The target was a DUF2726 domain-containing protein from Enterobacterales. Its binding site spanned two helical stretches and the loops that follow them, mixing hydrophobic and charged side chains.

Target sequence: MNIKERSLLSEDESEIYCNLNRLMPEGVVVFVKVKLSEFLTPIAEYGTELFYQDFLELNNLTAPFLLFDVKNRKVEKVITFHNDSKKQTTGELRKILEICQIPLIEVGSIAELYTLTLFENKED

The binder was a 117-residue nanobody, starting from this sequence: QLQLVESGGGLVQAGGSLRLSCTASGSAKYMGWFRQGPGKEREFVAVIYVDTGSTYYVDSVKGRFTISRDNAKNTLYLQMNSLKSEDTAVYYCAAKGVGSKRIFGYWGKGTRVTVSS

Predicted structure:
């Protein structure tokens, strides 16, 4: 097997990660580039053709930034940083995440991260 | 409870300078400045992290504004240079207190900055 290492994150993605990670409340971590199949599963019966078709779709999509509540073991939100060339991919990601009622926040700039209410709950 | 009190706002000519201050009553993890212009939503301006001194600025103010903090006085500053009419806004000091779940959980009442042409 002929392989070599490449960078997991670009410079821009690393800057996004660093700012986002510093903004997380206690108990929430940022995972990067998580396949949707890691936290979503088809409803269809395991071993059926429909199961494998749906699983392949989940496995072909990636959550760029995933906010994870460690204490509750819960995916809170997915954040995608706007890149004009990636808008079509974001649309498919949004459609699937909406099925499971997982919020998708599209952010146009790092400055916008500082204006968001990422963890406002009903007590507000 | 973290209390934030801004000062230093006023009327200034375009191209001029102004320094805003914000005194905090307690510890914060990071502090920042936001602004709200007439008929606009509140927008982020700058942040400073208390433990490292690291900063981040919105693009429209980079090179013109400098955020800083005096740890001994527990005071946050915003030095605003080369002011433009579009910088006219109410400027809010904001902070993340220890234990807060919000990105910015504490806010001052604001100080008005008017930049005349």
């Amino acid at each position: 097997m002929n392989i070599k290492e490449r960078s997991l994150l670009s410079e821009d993605e690393s800057e996004i990660y660093c700012n986002l990670n510093r903004l997380m409340p206690e108990g929430v971590v940022v995972f990067v580039k998580v396949k949707l199949s890691e936290f979503l599963t088809p409803i269809a019966e395991y071993g059926t053709e429909l199961f494998y078709q749906d699983f392949l779709e989940l496995n072909n999509l990636t959550a760029p930034f995933l906010l994870f509540d460690v204490k509750n073991r819960k995916v809170e939100k997915v954040i995608t940083f706007h890149n004009d060339s990636k808008k079509q991919t974001t649309g498919e990601l949004r459609k699937i995440l909406e099925i499971c009622q997982i919020p998708l926040i599209e952010v146009g700039s790092i400055a916008e991260l500082y204006t968001l209410t990422l963890f406002e709950n009903k007590e507000d | 409870q973290l209390q934030l009190v801004e000062s230093g706002g006023g009327l200034v000519q375009a191209g001029g300078s102004l320094r805003l201050s914000c005194t905090a009553s307690g510890s914060a993890k990071y502090m920042g400045w936001f602004r709200q212009g007439p008929g606009k939503e509140r927008e982020f301006v700058a942040v400073i992290y208390v433990d490292t001194g690291s900063t981040y600025y919105v693009d429209s103010v980079k090179g013109r504004f400098t955020i800083s903090r005096d740890n001994a006085k527990n005071t946050l500053y915003l030095q605003m240079n080369s002011l433009k009419s579009e910088d006219t806004a109410v400027y809010y000091c904001a902070a993340k207190g220890v234990g807060s779940k919000r990105i910015f959980g504490y806010w001052g009442k604001g100080t008005r900055v008017t930049v005349s042409s």

All structures and effects on binding were computed rather than measured. Numbering runs sequentially along each chain, not by an antibody scheme.

At the start, the nanobody's Phe34, Phe44, Val47 and Phe104 gathered around target Tyr114, while its Tyr49 and Thr52 met target Arg22. Each candidate added one mutation to the baseline, meaning the best design so far, and only improvements were carried forward.

The first candidate was Lys101→Trp, and what it did to predicted binding was strengthen it. The lysine had only grazed target Phe119, whereas the tryptophan rested against target Pro25 and Lys122. That contact may have helped, though so might simply removing the lysine. Trp101 joined the baseline.

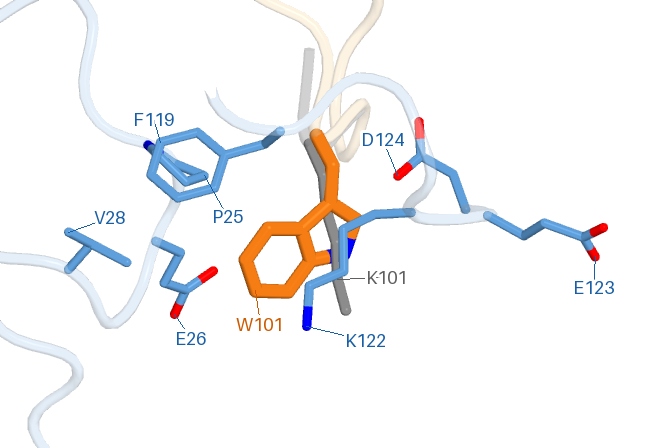
Lys101→Trp, with the old side chain in gray, the new one in orange and target residues, including Pro25, Phe119 and Lys122, in blue. These views use one predicted model apiece and draw its polar contacts as dashes; the discussion ignores those that don't recur across predictions.

The computed outcome of Tyr49→Asn was a much less stable complex. The tyrosine had leaned on target Arg22 and hydrogen-bonded to target Tyr114, linking the two helical stretches. With asparagine, probably too short to span them, no reliable binding pose emerged.

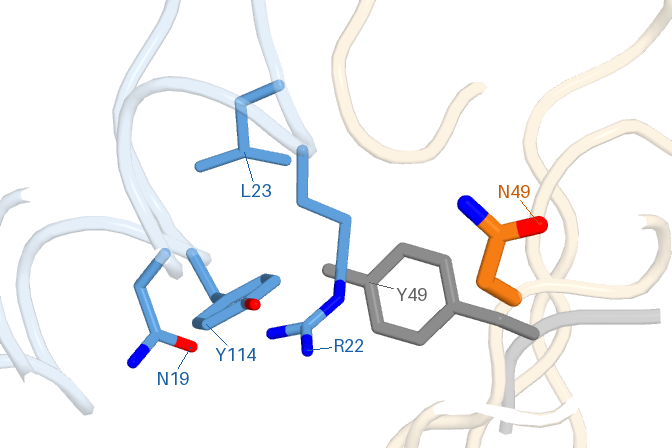
Tyr49→Asn beside target Asn19, Arg22, Leu23 and Tyr114.

The way I saw it, Lys29→Arg was a loss for predicted binding. The lysine had brushed target Arg22 and Met24, and the arginine hydrogen-bonded to the backbone of both. Those bonds looked favorable, so the contacts did not explain the result.

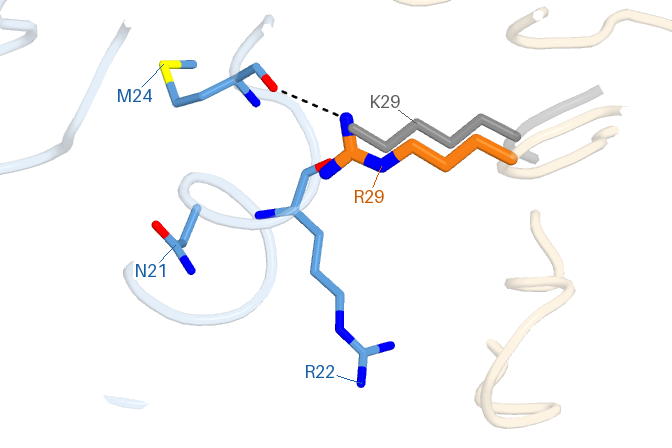
Lys29→Arg near target Asn21, Arg22 and Met24.

What Tyr49→Gln did to modelled binding was weaken it sharply. The nanobody could not be placed with confidence. Glutamine reaches farther than asparagine, but it apparently could not replace a ring that lay against target Arg22 while offering a hydroxyl to target Tyr114.

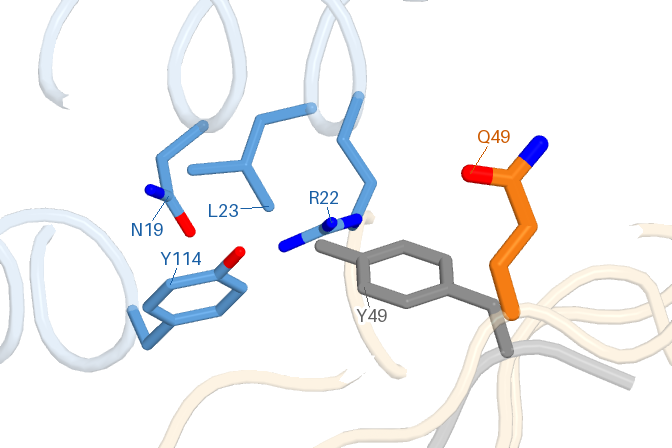
Tyr49→Gln with target Asn19, Arg22, Leu23 and Tyr114.

For Thr52→Asp, the predicted outcome was a more stable complex. The threonine's hydrogen bond to target Arg22 became a salt bridge, and pairing a negative carboxylate with that positive side chain plausibly drove the gain. Nearby, binder Ser54 picked up a hydrogen bond to the same arginine, and binder Tyr56 settled against target Asn19. The baseline now carried Asp52 and Trp101.

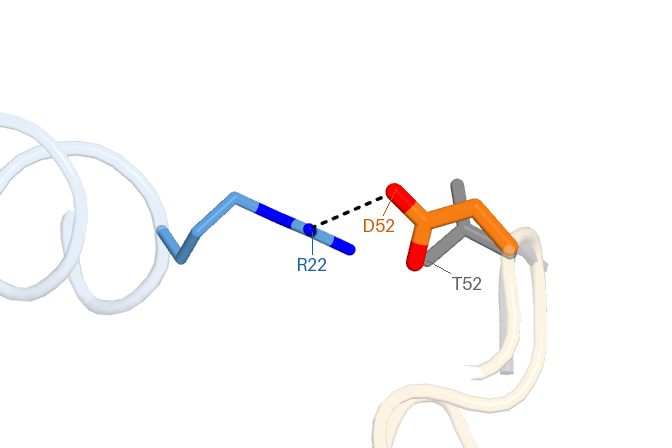
Thr52→Asp next to target Arg22.

As I read the prediction, Phe104→Thr was a loss for binding. The phenylalanine had pressed against target Tyr114, but the small threonine found no lasting partner, and the nanobody shifted. Its Tyr30 and Phe34 reached target Leu118, and its Lys29 hydrogen-bonded to the backbone of target Met24. Meanwhile, binder Tyr56 left target Asn19 and binder Trp101 left target Pro25. The ring seemed to help hold the whole nanobody in position.

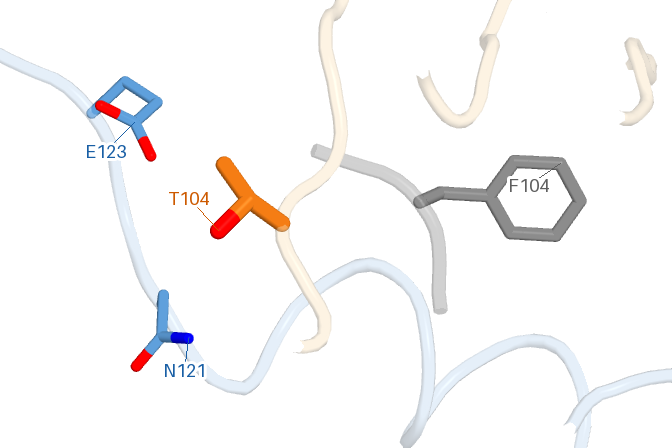
Phe104→Thr, with the old binder overlaid on the new pose, near target Asn121 and Glu123.

What Phe104→Tyr did was greatly weaken predicted binding. Where phenylalanine had sat against target Tyr114, there was now no dependable pose. Tyrosine adds only a hydroxyl, which suggested that this spot lacked either the room or a partner for a polar tip.

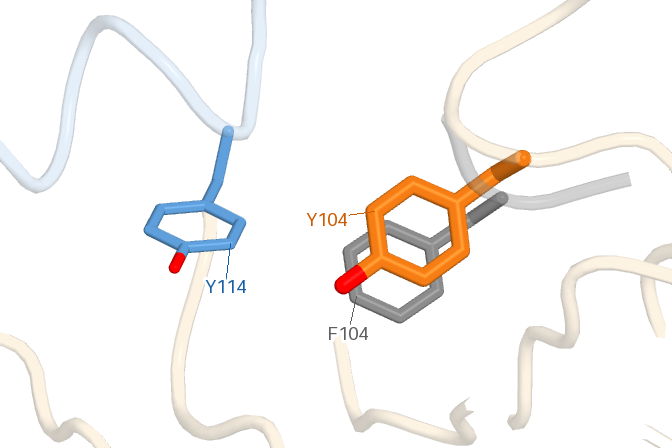
Phe104→Tyr beside target Tyr114.

The modelled outcome of Tyr30→Trp was a severely destabilized complex. The tyrosine had covered target Leu23, and the tryptophan candidate had no convincing placement. Both side chains are aromatic, so the larger double ring may have been a poor fit.

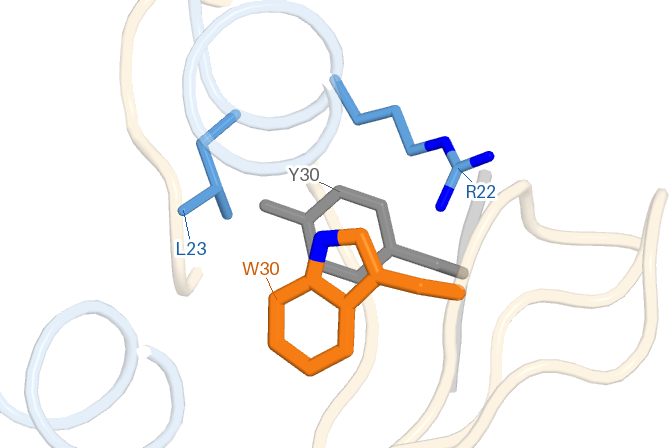
Tyr30→Trp with target Arg22 and Leu23.

To my eye, Trp101→Tyr was a non-event for predicted binding. In the current baseline, the tryptophan lay against target Pro25 and Phe119, and the tyrosine did likewise. Binder Tyr56 lost its contact with target Tyr114 at no evident cost. Either ring seemed acceptable, and Trp101 stayed.

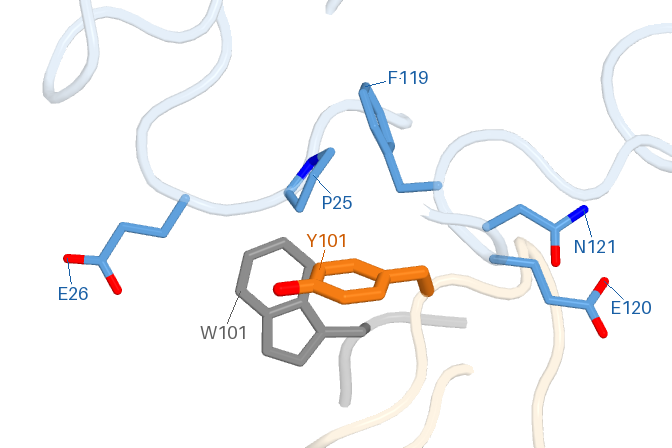
Trp101→Tyr among target Pro25, Phe119, Glu120 and Asn121.

What Val47→Leu did to computed binding was weaken it drastically. The valine belonged to the hydrophobic cluster around target Tyr114, and with leucine no trustworthy pose was found. One extra carbon and different branching were perhaps more than this closely fitted region could take.

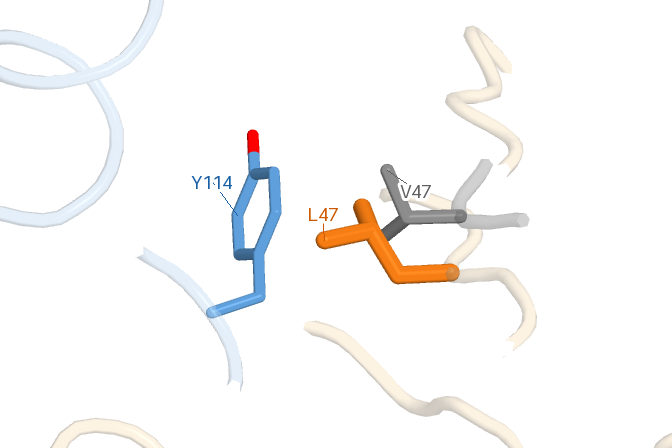
Val47→Leu next to target Tyr114.

The expected outcome of Trp101→Glu was a complex about as stable as before. The glutamate gave up the ring's packing against target Pro25 and Phe119, and only skimmed target Phe119, Glu120 and Asn121. The contacts did not account for the tie, which cast doubt on packing as the reason tryptophan had beaten lysine. The baseline kept Trp101.

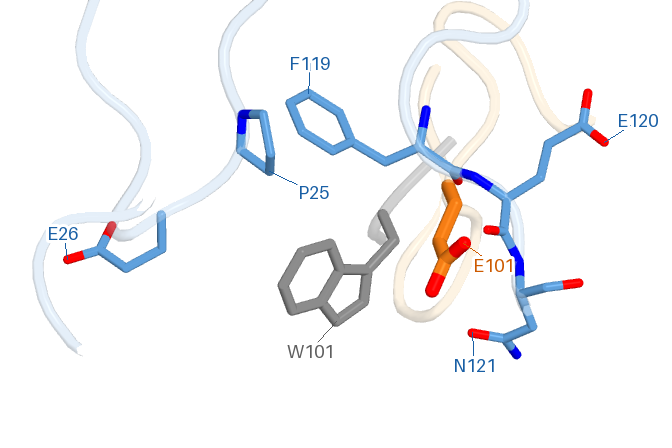
Trp101→Glu near target Pro25, Phe119, Glu120 and Asn121.

I took Tyr56→Ser as a heavy loss for predicted binding. The tyrosine had stretched across target Asn19, Ile110 and Tyr114, while the serine managed just a hydrogen bond to Asn19. Elsewhere, target Asp124 gained packing from binder Trp101 and a salt bridge from binder Arg102. These additions apparently could not make up for the missing aromatic surface.

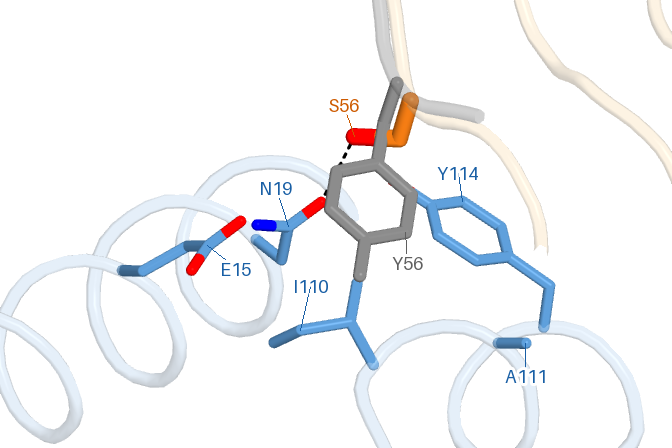
Tyr56→Ser with target Glu15, Asn19, Ile110, Ala111 and Tyr114.

What Asp52→Trp did to predicted binding was weaken it severely. It removed a salt bridge to target Arg22 and left the pose unresolved. Since neutral threonine had been tolerated here, tryptophan's bulk probably hurt on top of the lost charge.

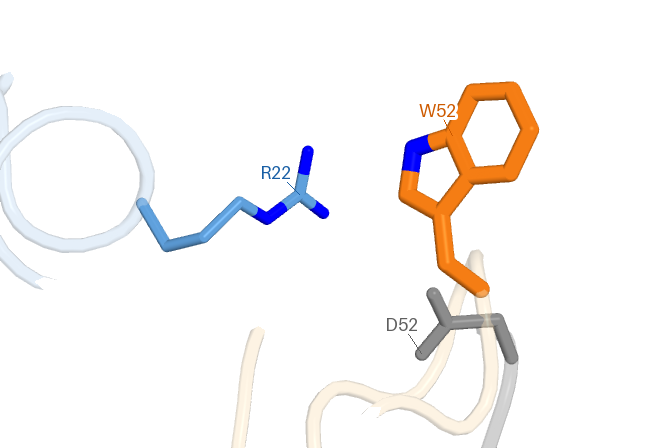
Asp52→Trp beside target Arg22.

With Tyr30→Pro, the computed outcome was a far less stable complex. The ring that had rested on target Leu23 was gone, and no clear binding arrangement emerged. Proline has little reach and constrains the backbone, either of which could have been responsible.

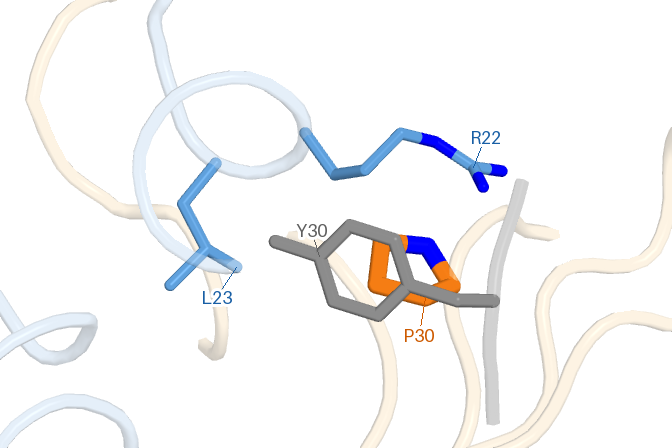
Tyr30→Pro near target Arg22 and Leu23.

The way I saw it, Asp51→Phe was a loss for modelled binding. Like its neighbor Asp52, binder Asp51 had formed a salt bridge with target Arg22. The phenylalanine made no consistent contact, and binder Tyr56 slipped off target Tyr114. A hydrophobic ring with nothing to lie against seemed a poor trade for a charge pair.

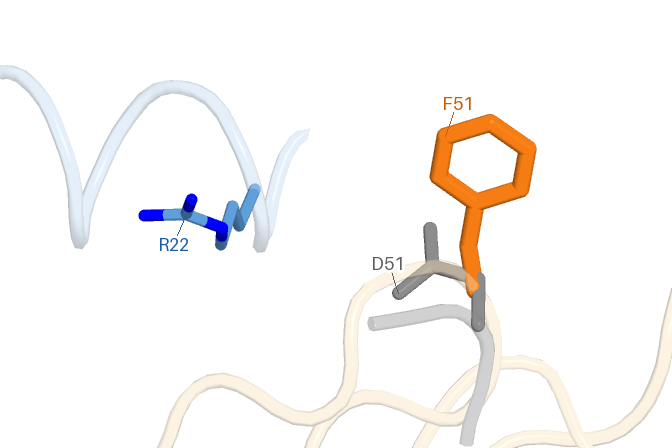
Asp51→Phe next to target Arg22.

What Tyr49→Glu did was substantially weaken expected binding. The glutamate formed a salt bridge with target Arg22, replacing the tyrosine's packing there and its hydrogen bond to target Tyr114. Binder Tyr30 also came against that arginine, but binder Asp51 and Asp52 both lost their bridges to it, and binder Tyr56 lost touch with Tyr114. The new acid appeared to compete for an occupied partner while, like asparagine and glutamine, failing to replace the ring.

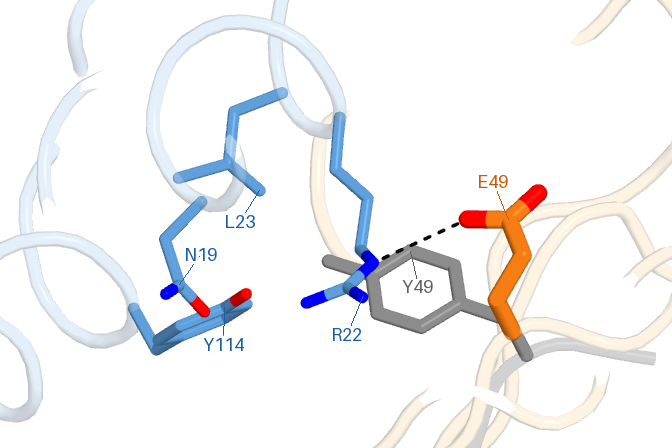
Tyr49→Glu among target Asn19, Arg22, Leu23 and Tyr114.

The predicted outcome of Trp101→Arg was a more stable complex. The arginine kept the contacts with target Pro25 and Phe119 and extended along target Glu120, Asn121 and Lys122. It hydrogen-bonded to the backbone of Glu120, while its own backbone bonded to Asn121. Binder Ser100 also gained a hydrogen bond to Asn121, and binder Arg102 a salt bridge with Glu120.

Charge alone was an unlikely explanation, since lysine had trailed tryptophan and glutamate had matched it. More plausibly, arginine's long chain and flat, hydrogen-bonding tip suited this target loop. Arg101 entered the baseline.

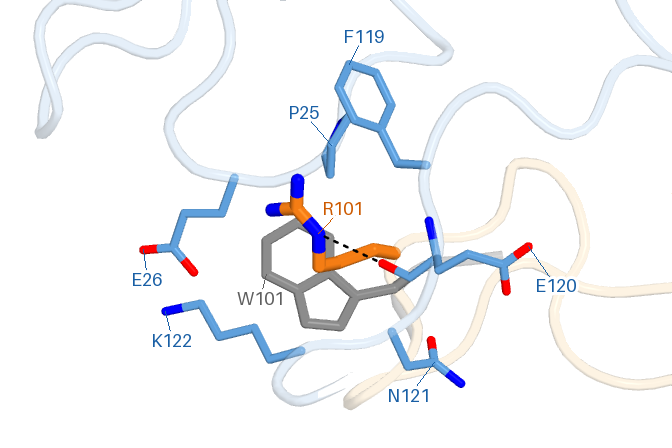
Trp101→Arg with target Pro25, Phe119, Glu120, Asn121 and Lys122.

As I read it, Arg102→Glu was a non-event for computed binding. The salt bridge with target Glu120 gave way to contact between like charges. Binder Arg101 also lost its packing and hydrogen bond with Glu120, and binder Ser100 its bond to target Asn121. The contacts did not explain why this cost so little. Arg102 stayed.

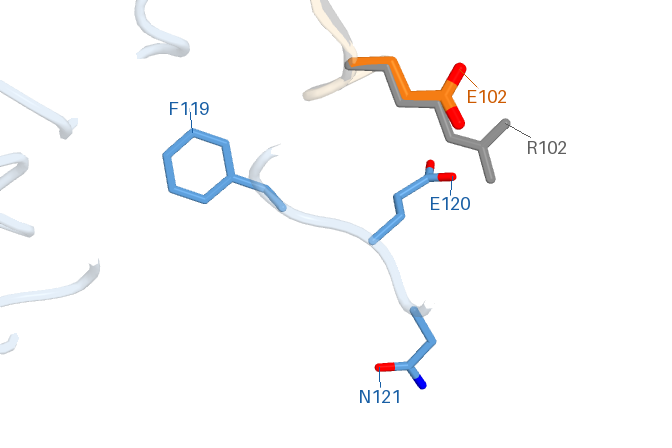
Arg102→Glu beside target Phe119, Glu120 and Asn121.

The best design overall carried Thr52→Asp and Lys101→Arg, the latter reached by way of tryptophan. It was predicted to bind far better than the starting nanobody, with a confidently modelled interface.

Final sequence: QLQLVESGGGLVQAGGSLRLSCTASGSAKYMGWFRQGPGKEREFVAVIYVDDGSTYYVDSVKGRFTISRDNAKNTLYLQMNSLKSEDTAVYYCAAKGVGSRRIFGYWGKGTRVTVSS

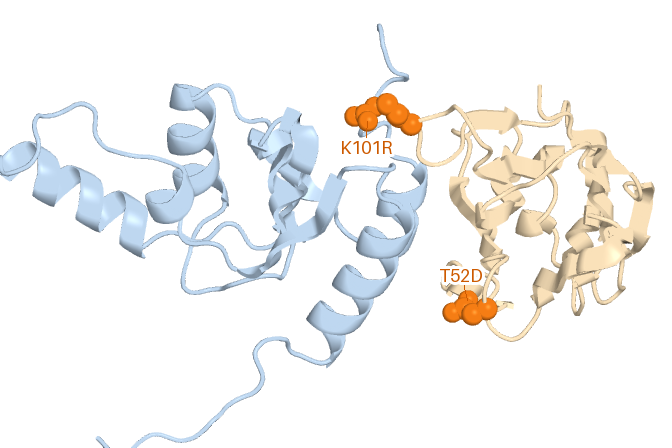
The whole final complex, with the target in pale blue, the nanobody in pale orange and the changed side chains, Asp52 and Arg101, as orange spheres.

Taken together, the predictions favored a closely fitted hydrophobic core over target Tyr114, Leu23 and Ile110. On the binder, that meant tyrosines at 30, 49 and 56, a compact valine at 47 and phenylalanine at 104. Binder Phe34, Phe44, Val58 and Ile103 also packed against the target, though they were never varied. Around that core, the predictions favored short acids at binder positions 51 and 52 to meet target Arg22, and arginine at 101 to follow the target loop from Phe119 to Lys122. Binder position 102 tolerated either charge.

They disfavored stripping rings from the core, enlarging its side chains even modestly, putting bulky aromatics at 51 or 52, adding a competing acid at 49, or placing arginine at 29. The best modelled binding came from leaving the core intact and refining the polar contacts around it.